# Side-chain replacements in a minibinder against inosine 5'-monophosphate dehydrogenase

The target is inosine 5'-monophosphate dehydrogenase from the PVC group.

Target sequence: MFVRDILKVKGSKVYSINPDTMLSDVVDRLVSHNCGSLVVRNEAGDMIGIVTERDILKACAAKVGLLHELSTEKYMSTRLVTGLPDETIAVVMGRMTEKRIRHLPIMENGKLAGMVSIGDIVKAQHQQLSVENHYLKNYIQS

Starting binder sequence: MPKEDLEELRELAEEADPDDFDRVILRFIKKQQGRFRKAIRGSDDPKERKEFKEEFMEMMAEIAEEFEEEFEEEDENQ

Predicted complex (target, then binder):
């Protein structure tokens, strides 16, 4: 099974925001779009980061302020590891585990083609091999 | 945070699929954020507004402490 197979089922839509967006608005968008991540783009349209549900939770744990006072650019992930549509889910899962990441932007021909999460991989494996969610939970927690 | 609210969050998190866990917590945070913003906007007293802000921050810290195991990975992850 390849990453492109996940994108066919999940869809390729990735929502974007600017780096000045406040984390309270990020929460609203993640919930309204029912997604785990948003791409952060500069004025030129370049992908400069991603902000995830986990970034929000980490900001809350740090007790640094109210979410409407905290900007995306200070809490977003900027060390972006990416994947390709023709990679296998096994290779991608190994990379995400090794680098301790939960969301992987998928690039095709220099453009963002979609986003894959650990949860997307679990769902795909469950459909193909009836793999139980214990496998992925144990692998992520290690 | 009121014990009833924390217990509700625990039940929702325990029933969630593993891939939905963070989203369940995020929906709860959104709900509480709305409540506190409404309370702050409805107050003319700066002392009371500060108290509401502090209460919200304490609630966020309680949520983080409750689900600390989900944050064991310390890398700057995407």
């Amino acid at each position: 099974m390849f990453v492109r197979d996940i994108l066919k089922v999940k869809g390729s839509k990735v929502y974007s925001i600017n780096p000045d967006t406040m984390l309270s608005d990020v929460v609203d968008r993640l919930v309204s779009h029912n997604c785990g991540s948003l791409v952060v783009r500069n004025e030129a349209g370049d992908m400069i980061g991603i902000v995830t549900e986990r970034d929000i939770l980490k900001a809350c744990a740090a007790k640094v302020g109210l979410l409407h006072e905290l900007s995306t650019e200070k809490y977003m992930s900027t060390r972006l590891v990416t994947g390709l549509p023709d990679e296998t889910i096994a290779v991608v899962m190994g990379r995400m585990t090794e680098k301790r990441i939960r969301h992987l932007p998928i690039m095709e021909n220099g453009k963002l083609a979609g986003m894959v999460s650990i949860g997307d991989i679990v769902k795909a494996q469950h459909q193909q091999l009836s793999v139980e969610n214990h496998y992925l939970k144990n692998y992520i927690q290690s | 945070m009121p014990k009833e609210d924390l217990e509700e969050l625990r039940e929702l998190a325990e029933e969630a699929d593993p891939d939905d866990f963070d989203r369940v917590i995020l929906r709860f945070i959104k709900k509480q954020q709305g409540r506190f913003r409404k309370a702050i906007r409805g107050s003319d007293d700066p002392k009371e507004r500060k108290e509401f802000k502090e209460e919200f921050m304490e609630m966020m810290a309680e949520i983080a402490e409750e689900f600390e195991e989900e944050f064991e990975e310390e890398d700057e992850n995407q």

All structures and binding changes here come from a computational model of the interface, not from measurements.

## E76D

In the E76D variant, the predicted interaction with the target is essentially unchanged. The starting design has no reliable placement on the target, and the shorter acid in this binder loop only grazes target S77 and R79. Keeping the same charge at such a marginal contact probably alters little. The starting sequence remains the working design.

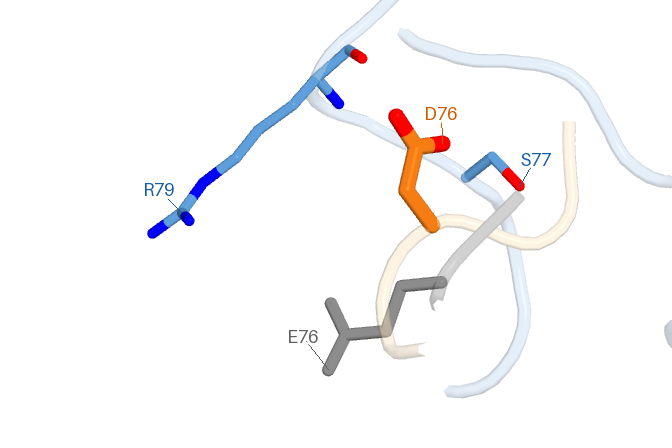
E76D is shown near target S77 and R79, with the old side chain gray, the new one orange and target residues blue. The close-ups each come from a single predicted structure, whose polar contacts are dashed; the discussion ignores those that don't recur across predictions.

## Q33T

The predicted effect of Q33T on binding, judged against the working design, is a reduction. Neither version docks convincingly, so contacts cannot explain the loss. Threonine has less reach than glutamine and its branched side chain suits helices less well, either of which could matter in binder helix 2. Q33 stays.

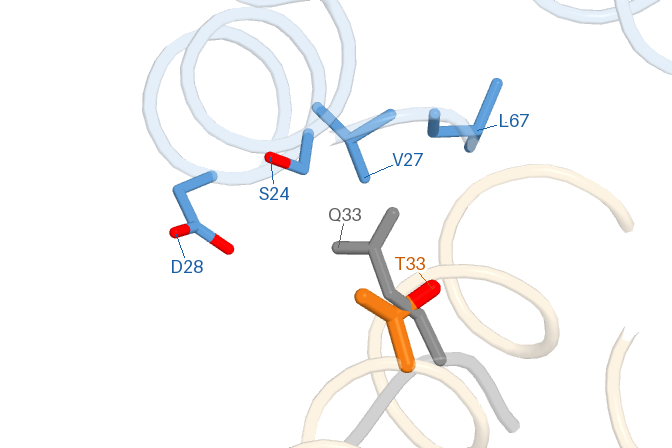
Q33T is shown with target S24, V27, D28 and L67.

## K30V

The K30V variant is expected to leave the binder about as able to bind as before. It trades a long, positive side chain in helix 2 for a short hydrophobic one, but the binding geometry is uncertain with either. The replacement is not kept.

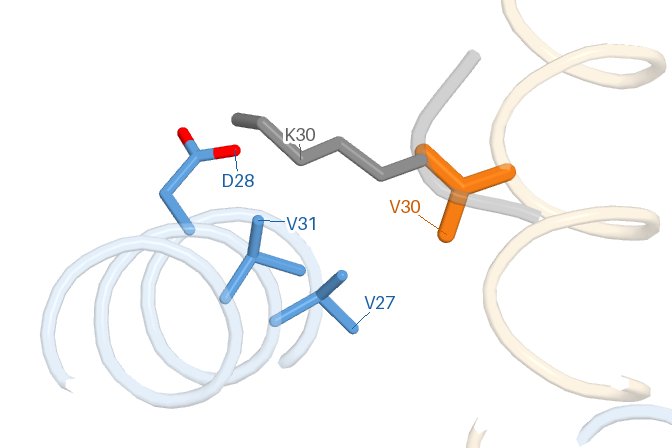
K30V is shown with target V27, D28 and V31.

## I29E

Modelling I29E suggests that it hurts binding. There are no dependable contacts to compare, although putting a charge in place of a hydrophobic helix 2 residue could disturb packing within the binder or against the target. The working design keeps I29.

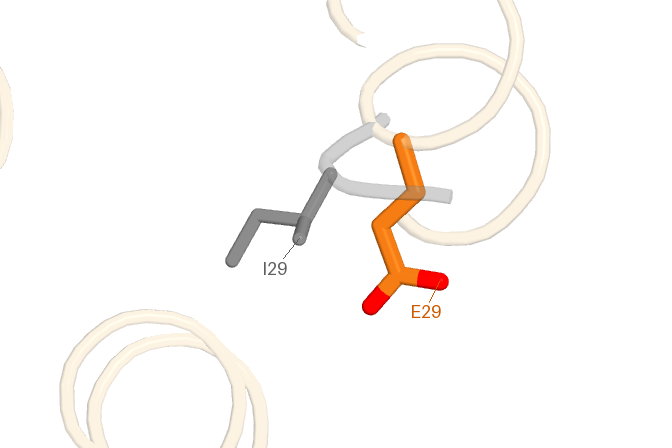
I29E is shown with the old binder laid onto the new pose and no target residue close enough to draw.

## Q33L and E70D

In this model, Q33L with E70D appears to leave the binder no better or worse at binding. The first removes a polar amide from helix 2, and the second shortens an acid in helix 3. The binder still finds no well-defined position, and the separate effects are unknown. Neither is carried forward.

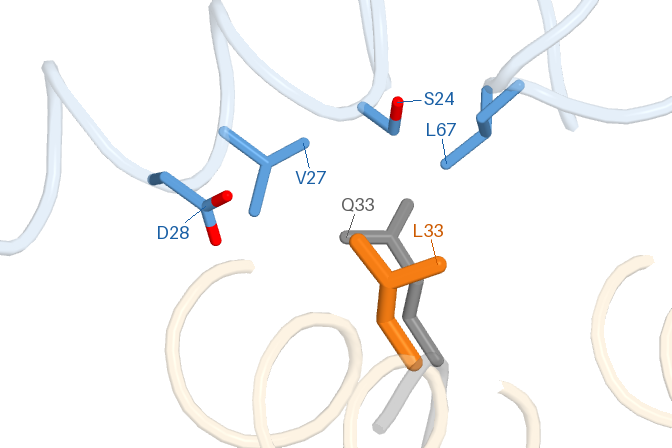
Q33L is shown with target S24, V27, D28 and L67.

## R27Y

With R27Y, the computed interaction stays about the same. The original arginine in helix 2 has no trustworthy placement, and the tyrosine makes no consistent contact with the target. The aromatic ring seems to add nothing useful, so R27 stays.

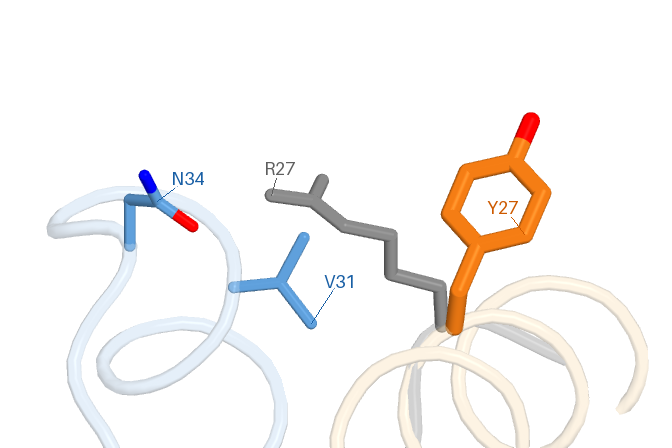
R27Y is shown with target V31 and N34.

## K53L

The modelled effect of K53L is a reduction in binding. Leucine removes a positive charge from binder helix 3, but neither complex is defined well enough to tie the loss to a contact. The replacement is dropped.

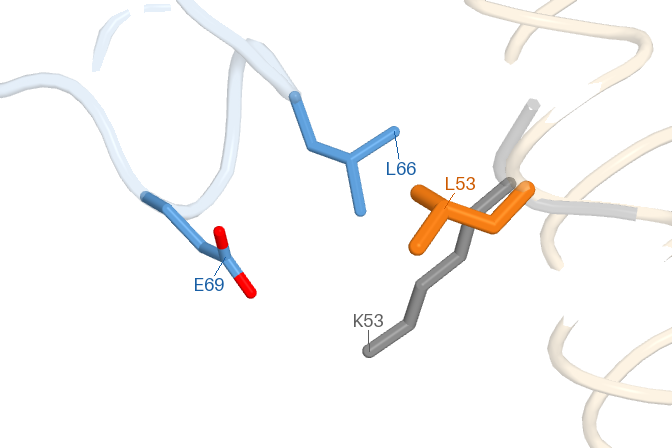
K53L is shown with target L66 and E69.

## F71Y

The F71Y variant is predicted to bind about as well as the working design. This binder loop position keeps its aromatic ring and gains a hydroxyl, a conservative change that leaves the docking unresolved. F71 is retained.

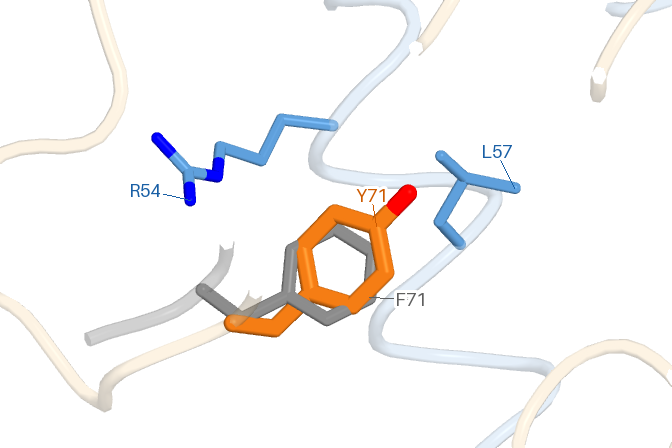
F71Y is shown with target R54 and L57.

## K53Y

Evaluated in the model, K53Y hurts binding. Again, no reliable contacts account for it. Since leucine and tyrosine both do worse at this helix 3 position, the lysine's charge or flexibility may be useful. The working design is still the starting sequence.

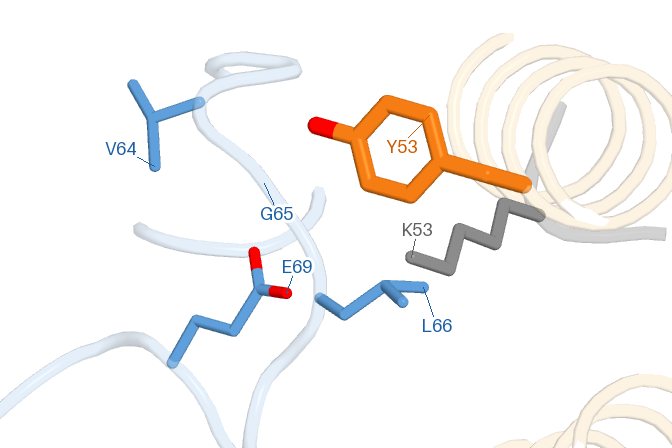
K53Y is shown with target V64, G65, L66 and E69.

## E68L

In this model, E68L appears to leave the binder better at binding the target. Where the glutamate version has no settled placement, the new leucine in helix 3 rests against L57 and K58 on a target helix.

A glutamate might look like a natural partner for target K58, but much of a lysine is hydrocarbon. Together with L57, it plausibly offers a nonpolar patch that leucine covers well. E68L enters the working design.

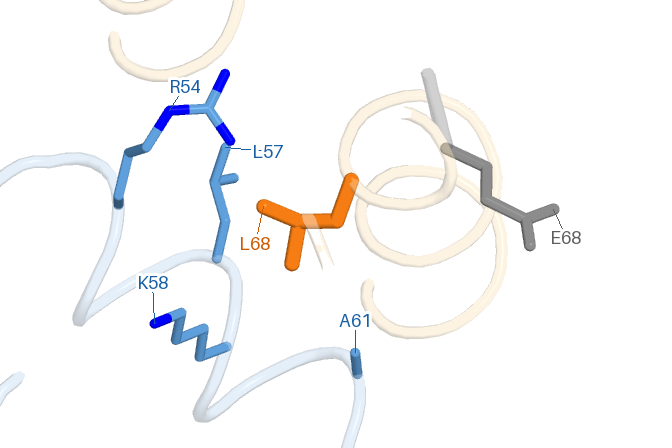
E68L is shown with target R54, L57, K58 and A61.

## R23L and L68W

In the variant combining R23L and L68W, the predicted interaction is weakened. In the working design, R23 in helix 2 lies against target N34 and C35 and forms a salt bridge with target E53, while binder L68 covers target L57 and K58. With both replaced, the binder loses its defined placement.

Leucine cannot supply the salt bridge, and tryptophan may be too large for the patch, but the pair does not reveal which matters more. Both are discarded.

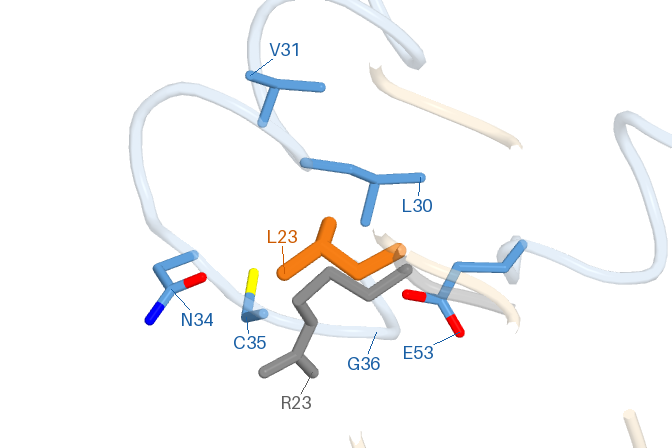
R23L is shown with target L30, V31, N34, C35, G36 and E53.

## A64G

The predicted effect of A64G, judged against the working design, is a large improvement. The alanine in helix 3 sits against target L57, C60 and A61, whereas glycine only brushes them. Binder I25 also loses its packing against target L57.

Lighter contacts do not by themselves explain the gain, and glycine usually costs helix stability. One possibility is that even a methyl group props the helices apart here, and removing it lets the rest of the interface seat better. A64G joins E68L in the working design.

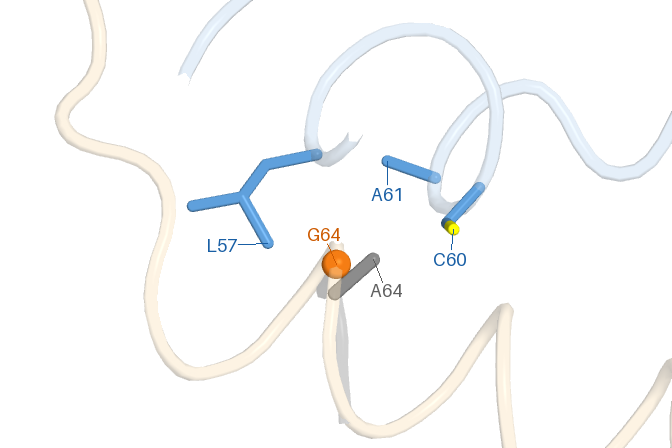
A64G is shown with target L57, C60 and A61.

## I25W and G64W

The variant with I25W and G64W is expected to leave the binder far less able to bind. Beforehand, I25 in helix 2 just reaches target L57, and G64 in helix 3 skims target L57, C60 and A61. With the tryptophans, no convincing complex emerges.

A light contact need not mean there is a cavity to fill. These large rings may crowd the same stretch of target helix, though neither can be blamed alone. The working design is unchanged.

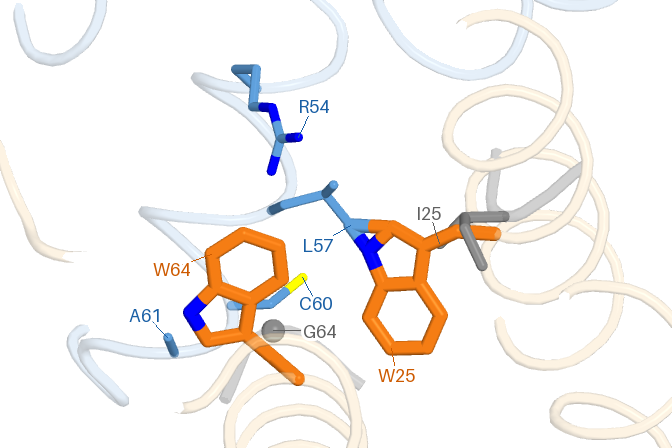
G64W and I25W are shown with target R54, L57, C60 and A61.

## K30Q and G64L

Modelled together, K30Q and G64L hurt binding badly. Binder K30 forms a salt bridge with target D28 and touches V31. The glutamine instead hydrogen-bonds to D28 and lies against target V27 and V31, while the new L64 presses on target C60 and A61.

Contacts shift elsewhere too. Binder I25 and L26 gain packing with target L57 and L30, respectively, and binder K53 gains a salt bridge to target E69. Meanwhile, binder I29, M60 and E65 lose their respective contacts with target V27, C60 and A61.

This could mean that bulk at position 64 forces a poorer seating, consistent with the alanine and tryptophan results, but a contribution from K30Q cannot be excluded. Neither replacement is kept.

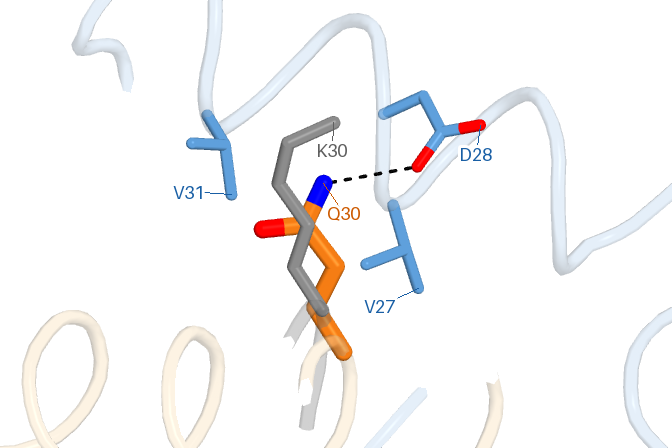
K30Q is shown with target V27, D28 and V31.

## L26M and M60L

In this model, L26M with M60L appears to make the binder better at binding. In helix 2, methionine keeps the leucine's contacts with target E53 and I56 and exchanges V27 for L57. In helix 3, L60 retains target C60 and also reaches L67.

Binder R23 gains a hydrogen bond to the backbone of target C35, and its own backbone bonds to target E53. Binder K30 now lies against target D28 without the salt bridge, so that bridge appears dispensable here.

The exchange may fit the hydrophobic surface better through shape, since methionine is slender and flexible while leucine is compact and branched. The credit belongs to the pair, and both enter the working design.

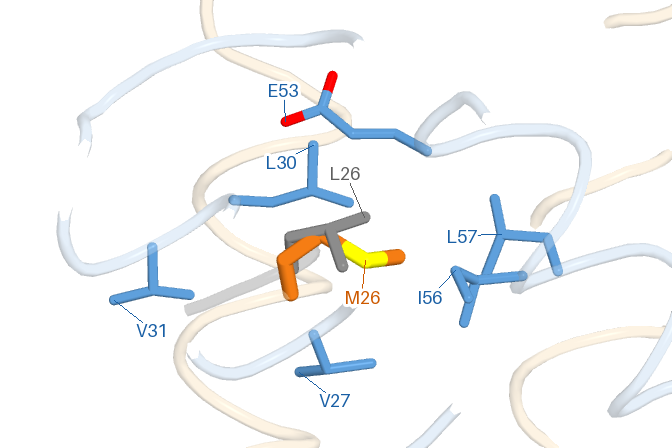
L26M is shown with target V27, L30, V31, E53, I56 and L57.

## R23N

In the R23N variant, the computed interaction is weakened. The arginine hydrogen-bonds to target N34 and to the backbone of N34 and C35, lies along both residues and E53, and forms a salt bridge with E53. Asparagine keeps only the bond from its own backbone to E53.

Binder D19 also loses its contact with target G119, and binder R27 and Q33 lose hydrogen bonds to target N34 and the S24 backbone, respectively. Arginine's length and charge seem to support a network that a short, neutral amide cannot. R23 stays.

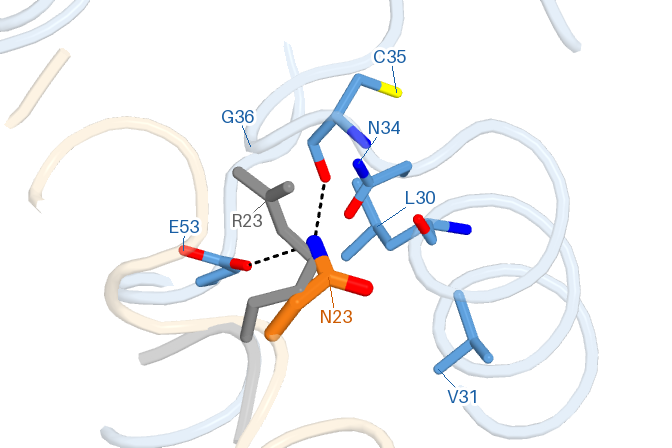
R23N is shown with target L30, V31, N34, C35, G36 and E53.

## A61H

The predicted effect of A61H on binding is roughly neutral. Like the alanine in binder helix 3, histidine touches target K63, and it adds a hydrogen bond to the backbone of the target's own A61. That bond may only repay the cost of displacing water from the polar groups. The working design keeps alanine.

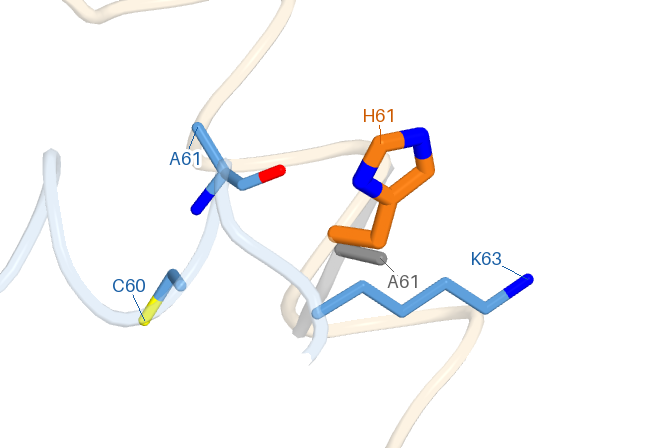
Binder A61H is shown with target C60, A61 and K63.

## K53R

The K53R variant is expected to leave the binder about equally able to bind. Arginine preserves the contact with target L66 and adds a salt bridge to target E69. However, binder Q33 loses its hydrogen bonds to target D28 and the S24 backbone, and binder F36 loses its packing with target L66.

These gains and losses may cancel. The result fits a preference for a long, positive side chain here, although leucine and tyrosine were tried in a different background. K53 stays.

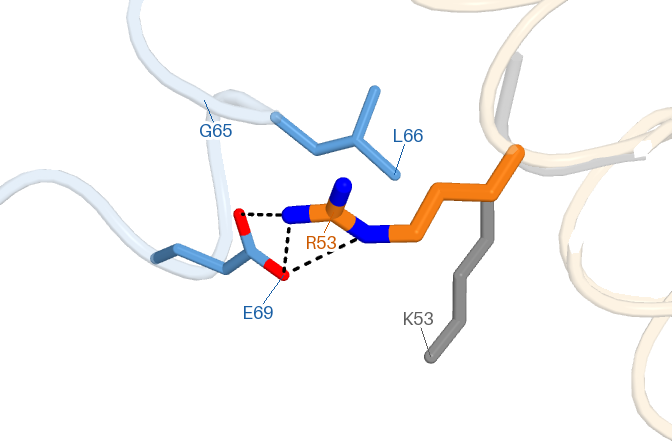
K53R is shown with target G65, L66 and E69.

## The resulting design

The best design overall carries L26M, M60L, A64G and E68L. It is predicted to bind far better than the start, with a confidently modelled interface.

Final sequence: MPKEDLEELRELAEEADPDDFDRVIMRFIKKQQGRFRKAIRGSDDPKERKEFKEEFMEMLAEIGEEFLEEFEEEDENQ

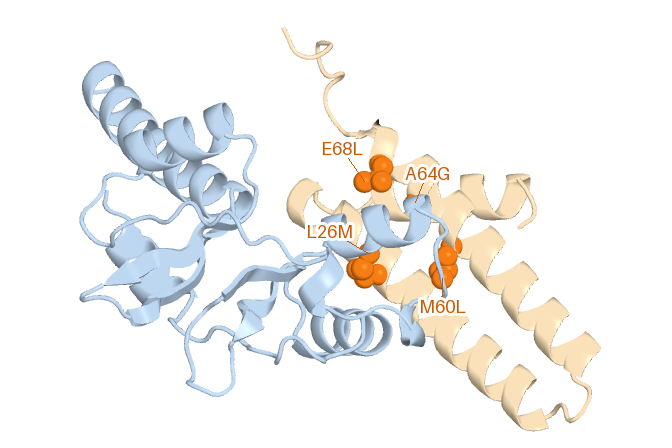
The final complex is shown with the target pale blue, the binder pale orange and side chains that differ from the start as orange spheres.

## What this target wants from a binder

The predictions favor a close hydrophobic fit along the target helix spanning E53 to A61. Medium-sized nonpolar side chains suit it: binder M26 against target I56 and L57, L60 against C60 and nearby L67, and L68 against L57 and K58. Glycine is the favored residue among those tried at binder position 64. Binder F36, K53, F56 and M57 extend the packing around target loop residue L66.

Among polar contacts, the predictions most clearly favor arginine at binder position 23, linking target N34, C35 and E53. They also favor keeping hydrophobic I29 by target V27, Q33 within reach of target S24 and D28, and a long, positive residue at binder position 53. Binder D19, D22, R37 and E58 form modelled salt bridges with target K123, R102, D28 and K63, respectively, though no variant tests them.

The predictions argue against shortening R23, placing an acid at 29, or using threonine at 33 or leucine or tyrosine at 53. They also disfavor bulk at 64 and tryptophan at 25 or 68, although the large residues were tried only in paired replacements. An extra hydrogen bond or salt bridge does not guarantee better predicted binding on this surface, where the gains come with changes in side-chain size, shape and nonpolar fit.